The starting design is a 63-residue helical minibinder that lays its second and third helices against TusD, a subunit of a sulfur transfer complex.

Target sequence: MKFLFILNDPPYGTERAYNALRLAINLLVKTEGAEVSVFLLGDGASASKSGQQTPNGYYNIERMLTSVLNKGGAVKVCGTCMDARGITESELVAGAHRSTMDELTELTSSTDKVLVF

Starting binder: RSAAVMALIERLRGISGEEAIFDNGENFMNTMMRQHPDQHDIDDFMYVDEAADQIVREQRAAA

Co-folded model of the target and the binder:
Amino acid sequence: MKFLFILNDPPYGTERAYNALRLAINLLVKTEGAEVSVFLLGDGASASKSGQQTPNGYYNIERMLTSVLNKGGAVKVCGTCMDARGITESELVAGAHRSTMDELTELTSSTDKVLVF
Amino acid sequence: RSAAVMALIERLRGISGEEAIFDNGENFMNTMMRQHPDQHDIDDFMYVDEAADQIVREQRAAA
């Protein structure tokens, strides 16, 4: 079963990215045959940057994205959203890729479940 | 937390290297969640990840 997660919120300041990634990781571990793609839009593009350092005892969105990638999930980032925020592809978490609205369209059309956070 | 989770965290304290600590914690929790899905979930996974981060910070401070 193919799942698309569309994340609109920044990595910190709300719990939306955290809750979305908790569900995505849980699906990848516990749901046999689950295929997960995460698409980062708008302020969600900022979640894709490597080198995130959070306070002691706090969760780290970069590590959660890395966990998704290590489990065979995909992480795609809106390219125009990156450009608007001065984010380059070399600054992304390893395995995350610059993407397009055409690719988001294809993912949305071919996915069994679309979840928006 | 369950005895299995607490035992894992104690084993992580004996591991050298940031990447190894995180990898061991993640791989163990992935296994426990698949094999014992009624006993472990993503919240245990996150608890271990946060504990691994704490262990890494303690090792850095001791260096």

The binder's Met33, Ile42 and Met46 supply nonpolar contacts, while its acidic side chains pair with TusD's Arg22, Arg63 and Lys71. All structures and binding changes described here are computed predictions, unconfirmed by experiment.

## Variant 1

The binder's Phe22 rests on TusD's Arg63, Phe45 grazes its Ser67 and Lys71, and Met46 meets its Met64. Is complex formation favoured by mutating phenylalanine 22 to tyrosine, phenylalanine 45 to leucine and methionine 46 to glutamate?

It is predicted to be disfavoured, so the starting design stays. No reliable pose emerges, though placing a charge beside the target's nonpolar Met64 may be costly.

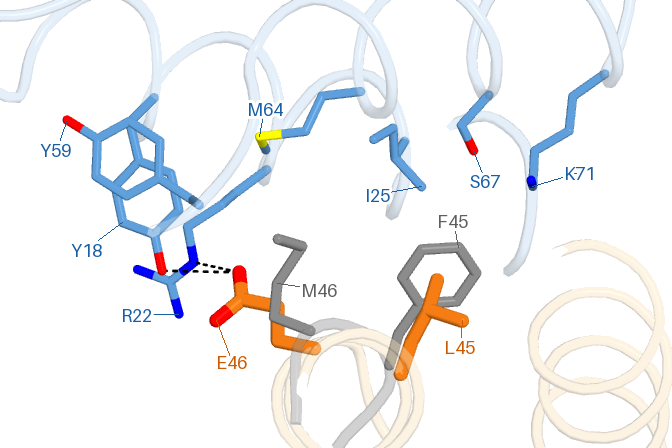
Methionine 46 to glutamate and phenylalanine 45 to leucine (old side chains gray, new orange) near TusD's Ile25 and Met64 (blue). Only one of the repeated predictions is pictured each time, with dashes for its possible hydrogen bonds; a bond that most other predictions lack is treated as absent in the text.

## Variant 2

The binder's Asn30 only brushes TusD's Val29 and Lys71. Would asparagine 30 to valine mature affinity?

Yes, predicted affinity improves, and this becomes the current lead. Valine settles against the target's Val29, probably a better partner for a nonpolar side chain than for an amide.

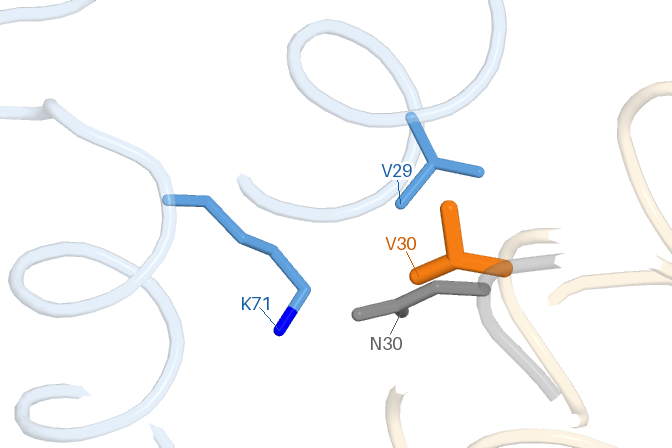
Asparagine 30 to valine beside TusD's Val29 and Lys71.

## Variant 3

The binder's Glu50 lies against TusD's Tyr59. Does glutamate 50 to asparagine strengthen, weaken or preserve binding?

It preserves binding, by this estimate, and is not kept. Asparagine just grazes the target's Tyr58, suggesting that glutamate's charge and contact contribute little.

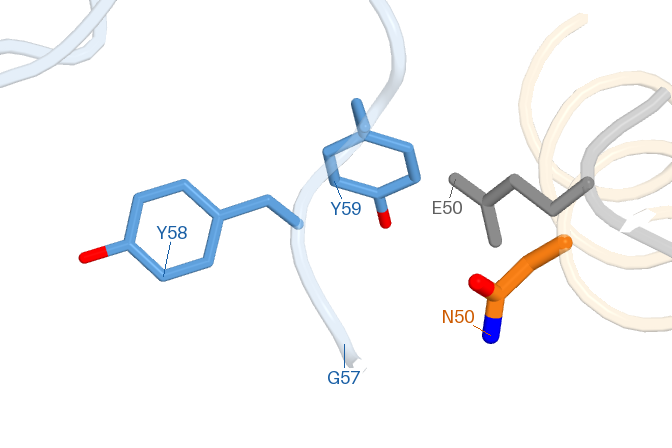
Glutamate 50 to asparagine near TusD's Tyr58 and Tyr59.

## Variant 4

The binder's Glu26 hydrogen-bonds to TusD's Ser67 and pairs with its Lys71, while Arg34 contacts its Val29 and bonds to that residue's backbone. Do glutamate 26 to aspartate and arginine 34 to tyrosine favour the complex?

No, it is predicted to be strongly disfavoured. Both replacements may fail to reach the old partners, but the pose is too uncertain to tell.

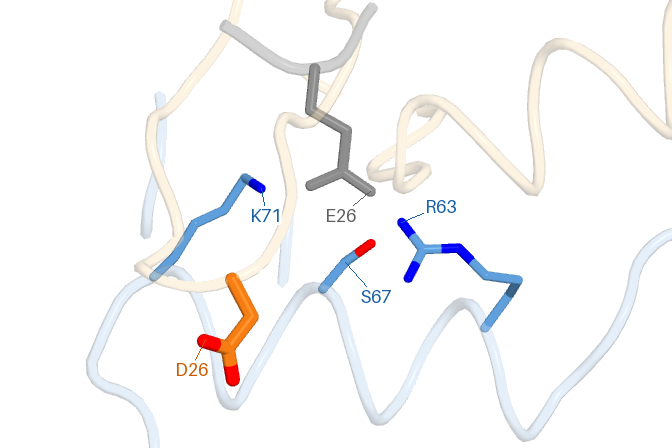
Glutamate 26 to aspartate, overlaid on the earlier pose, near TusD's Ser67 and Lys71.

## Variant 5

The binder's Asp49 forms a salt bridge with TusD's Arg63, and Glu50 touches its Tyr59. Would aspartate 49 to leucine with glutamate 50 to asparagine be affinity-maturing?

Yes, modelled affinity rises, and both mutations carry forward. Leucine nestles against the target's Arg63 and Met64, asparagine keeps the Tyr59 contact, and the binder's Glu18 takes over the salt bridge. Since the asparagine alone was neutral, leucine's nonpolar packing is the likelier cause.

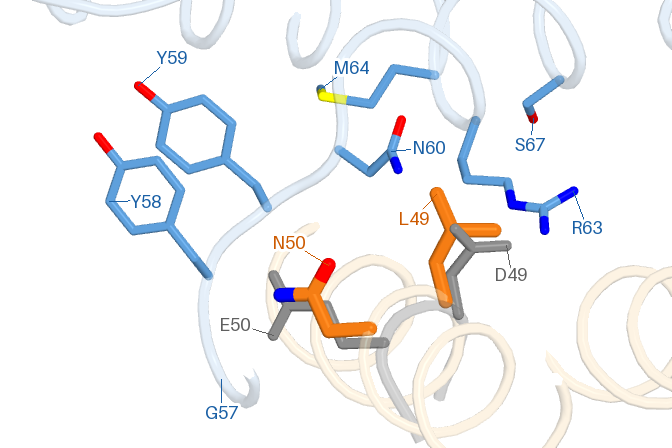
Aspartate 49 to leucine and glutamate 50 to asparagine near TusD's Tyr59, Arg63 and Met64.

## Variant 6

The binder's Met46 presses against TusD's Arg22 and Met64. What is the best estimate for methionine 46 to alanine?

Binding is predicted to weaken sharply. Alanine barely reaches the target's Tyr18, probably leaving a gap where the long, flexible methionine lay.

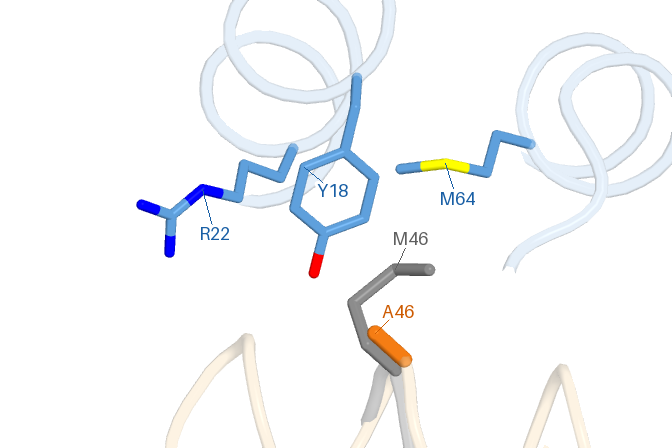
Methionine 46 to alanine among TusD's Tyr18, Arg22 and Met64.

## Variant 7

The binder's Leu8 has no lasting target contact, Phe22 leans on TusD's Arg63, and His40 skims its Lys30. Is association favoured by leucine 8 to histidine, phenylalanine 22 to tyrosine and histidine 40 to tyrosine?

It is favoured in the prediction, and all three join the current lead. Their own contacts hardly change. The binder's Glu19 replaces Glu18 opposite TusD's Arg63, its Asp53 switches from that arginine to TusD's Asn60, and its Leu49 leaves TusD's Met64. These shifts do not clearly explain the gain, and no single mutation can be credited.

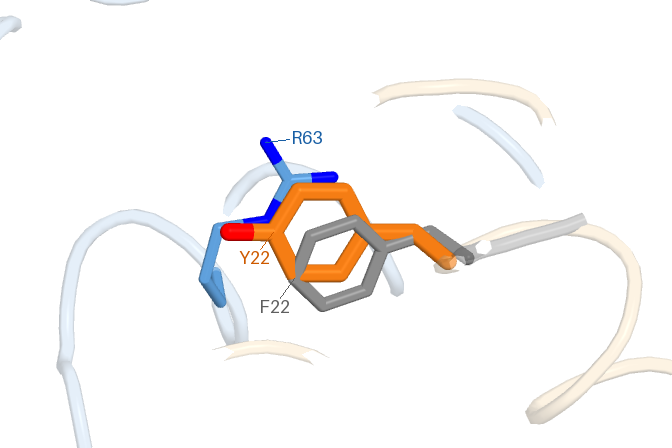
Phenylalanine 22 to tyrosine beside TusD's Arg63.

## Variant 8

The binder's Asp43 pairs with TusD's Arg22, and Phe45 now sits against its Ile25 and Lys71. Would aspartate 43 to asparagine and phenylalanine 45 to valine mature affinity?

No, computed affinity erodes severely. The salt bridge becomes a hydrogen bond, and valine falls short of the target. Lost charge, lost bulk or both could be responsible.

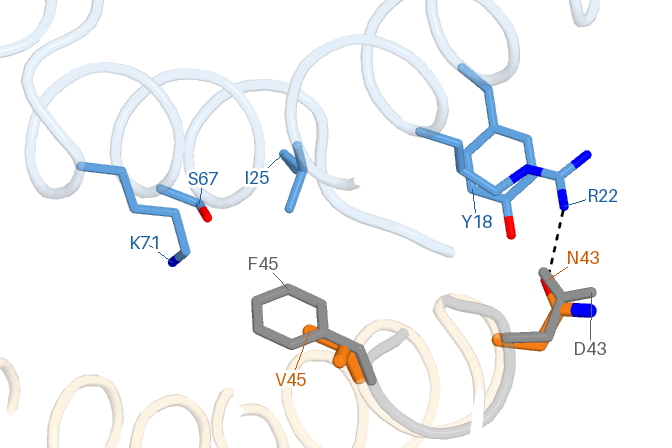
Aspartate 43 to asparagine and phenylalanine 45 to valine near TusD's Arg22, Ile25 and Lys71.

## Variant 9

The binder's Asp23 lightly touches TusD's Asn70. Does aspartate 23 to glutamate strengthen, weaken or preserve binding?

Predicted binding is preserved, and the current lead stands. Glutamate finds no steady partner, suggesting a peripheral position.

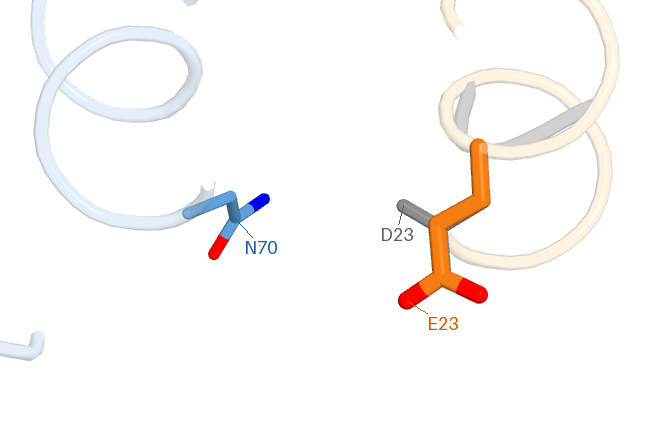
Aspartate 23 to glutamate near TusD's Asn70.

## Variant 10

The binder's Leu49 and Asn50 rest on TusD's Arg63 and Tyr59, respectively. Do leucine 49 to methionine and asparagine 50 to histidine favour complex formation?

They are predicted to disfavour it greatly. Histidine contacts the target's Gly57 and Tyr59, but methionine disengages, and contacts with TusD's Asn56 and Asn60 disappear. The pair may fit poorly along this target loop.

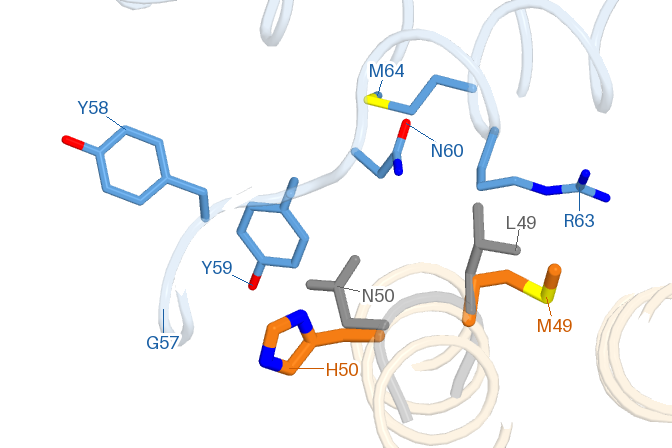
Leucine 49 to methionine and asparagine 50 to histidine near TusD's Gly57, Tyr59 and Arg63.

## Variant 11

The binder's Glu19 pairs with TusD's Arg63, and Phe45 covers its Ile25 and Lys71. Are glutamate 19 to aspartate and phenylalanine 45 to glutamine affinity-maturing?

No, expected affinity drops steeply. The shorter acid loses its salt bridge, and glutamine trades nonpolar packing for a hydrogen bond to the target's Ser67, apparently too little compensation.

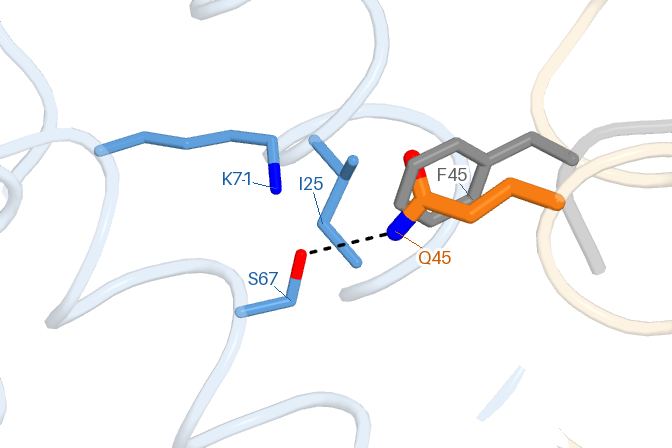
Phenylalanine 45 to glutamine among TusD's Ile25, Ser67 and Lys71.

## Variant 12

The binder's Ile42 tucks against TusD's Arg22, Ile25 and Asn26, and Asp43 pairs with the same arginine. How should binding respond to isoleucine 42 to valine and aspartate 43 to glutamate?

It weakens, by this estimate. Both positions keep their partners, so the contacts offer little explanation, although the binder's Asp53 loses its hydrogen bond. Exact side-chain size may matter.

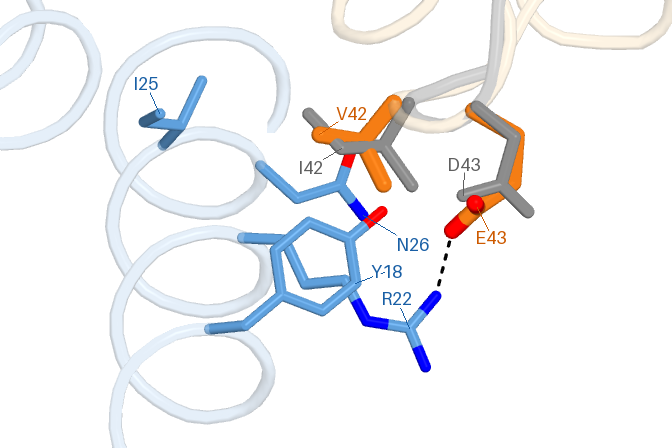
Isoleucine 42 to valine and aspartate 43 to glutamate near TusD's Arg22, Ile25 and Asn26.

## Variant 13

The binder's Leu49 lies along TusD's Arg63. Is the complex favoured or disfavoured by leucine 49 to tyrosine?

It is heavily disfavoured in the model. Tyrosine hydrogen-bonds to the target's Arg63 and touches Ser67, yet the binder's Phe45 and Asp53 lose contact with TusD's Lys71 and Asn60. The large ring probably disturbs the surrounding fit.

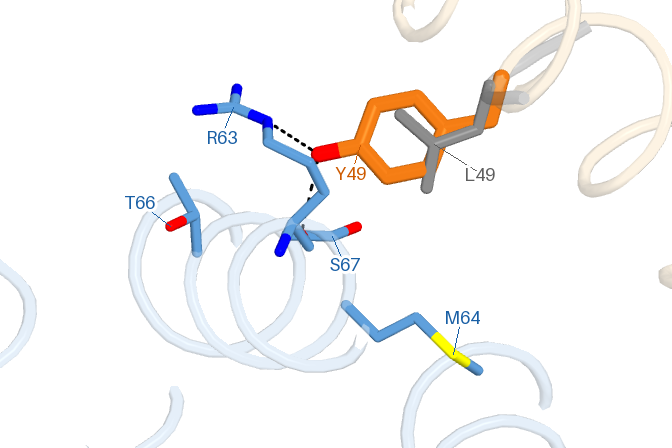
Leucine 49 to tyrosine beside TusD's Arg63 and Ser67.

## Variant 14

The binder's Tyr22 and Gln54 contact TusD's Arg63 and Asn56, respectively. Would tyrosine 22 to aspartate and glutamine 54 to tyrosine mature affinity?

No, predicted affinity erodes badly. The new tyrosine adds contact with the target's Pro55, but aspartate leaves Arg63 and merely skims TusD's Asn70. Losing the ring against arginine may be the cost, though neither mutation is tested alone.

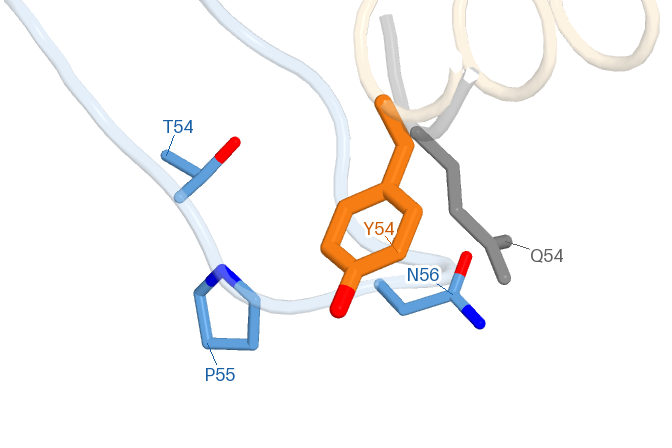
Glutamine 54 to tyrosine near TusD's Pro55 and Asn56.

## Variant 15

The binder's Phe45 meets TusD's Ile25 and Lys71, Asn50 its Tyr59, and Asp53 its Asn60. What is the best estimate for phenylalanine 45 to methionine, asparagine 50 to serine and aspartate 53 to glutamate?

Binding is expected to be much weaker. Glutamate hydrogen-bonds to the target's Thr54 and Asn60, but methionine and serine make only glancing contacts. Lost packing plausibly outweighs the added bond.

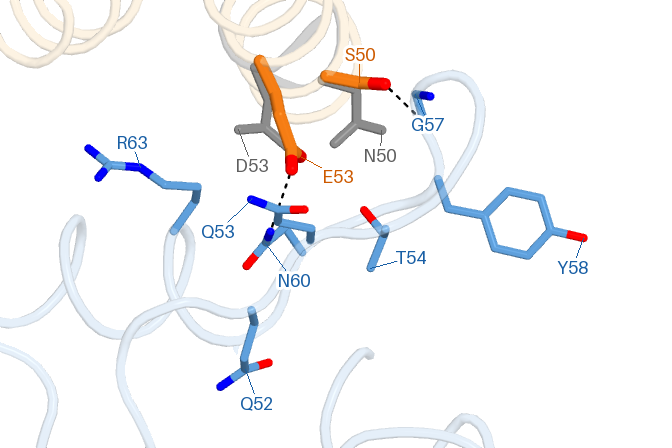
Aspartate 53 to glutamate and asparagine 50 to serine near TusD's Thr54, Tyr58 and Asn60.

## Variant 16

The binder's loop residues Ser16 and Gly17 lack steady target contacts, while Ile42 fits against TusD's Arg22, Ile25 and Asn26. Do serine 16 to proline, glycine 17 to aspartate and isoleucine 42 to aspartate favour association?

They are predicted to disfavour it. The binder's Asp42 gains a salt bridge to TusD's Arg22 but gives up isoleucine's packing, possibly a poor exchange. The loop stays out of contact, though its mutations could affect the fold.

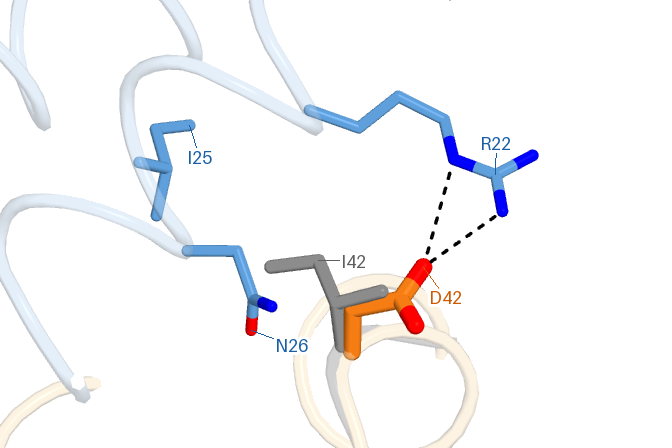
Isoleucine 42 to aspartate beside TusD's Arg22, Ile25 and Asn26.

## What does TusD want from a binder?

Variant 7 is the best design, with a confidently modelled interface and far better predicted binding than the start. It carries the new residues His8, Tyr22, Val30, Tyr40, Leu49 and Asn50.

Final binder: RSAAVMAHIERLRGISGEEAIYDNGENFMVTMMRQHPDQYDIDDFMYVLNAADQIVREQRAAA

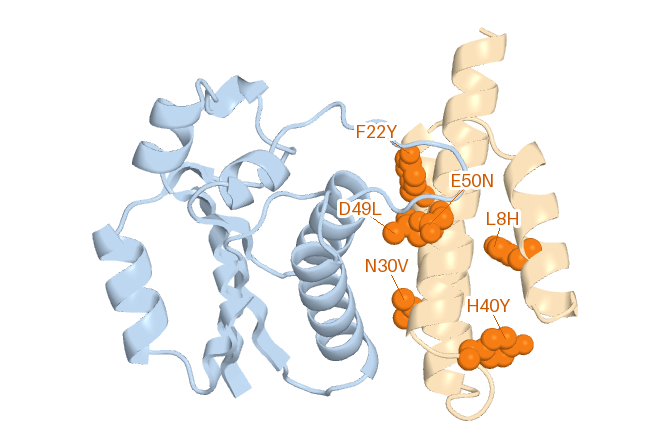
The final complex, with TusD pale blue, the binder pale orange and side chains that differ from the start as orange spheres.

The predictions favor closely fitted nonpolar side chains against the target's helices: the binder's Val30 and Met33 on TusD's Val29, Ile42 and Phe45 on its Ile25, and Met46 on its Tyr18 and Met64. The target's Arg63 is best served by packing as well as charge, from an aromatic ring at binder position 22, leucine at 49 and glutamate at 19.

Around these, the models favor the binder's Glu26 and Asp43 opposite TusD's Lys71 and Arg22, and polar residues at binder positions 50, 53, 54 and 57 along the target loop. They argue against shrinking the nonpolar anchors or making them polar, and against a bulky ring at position 49, even when a new hydrogen bond or salt bridge comes in return.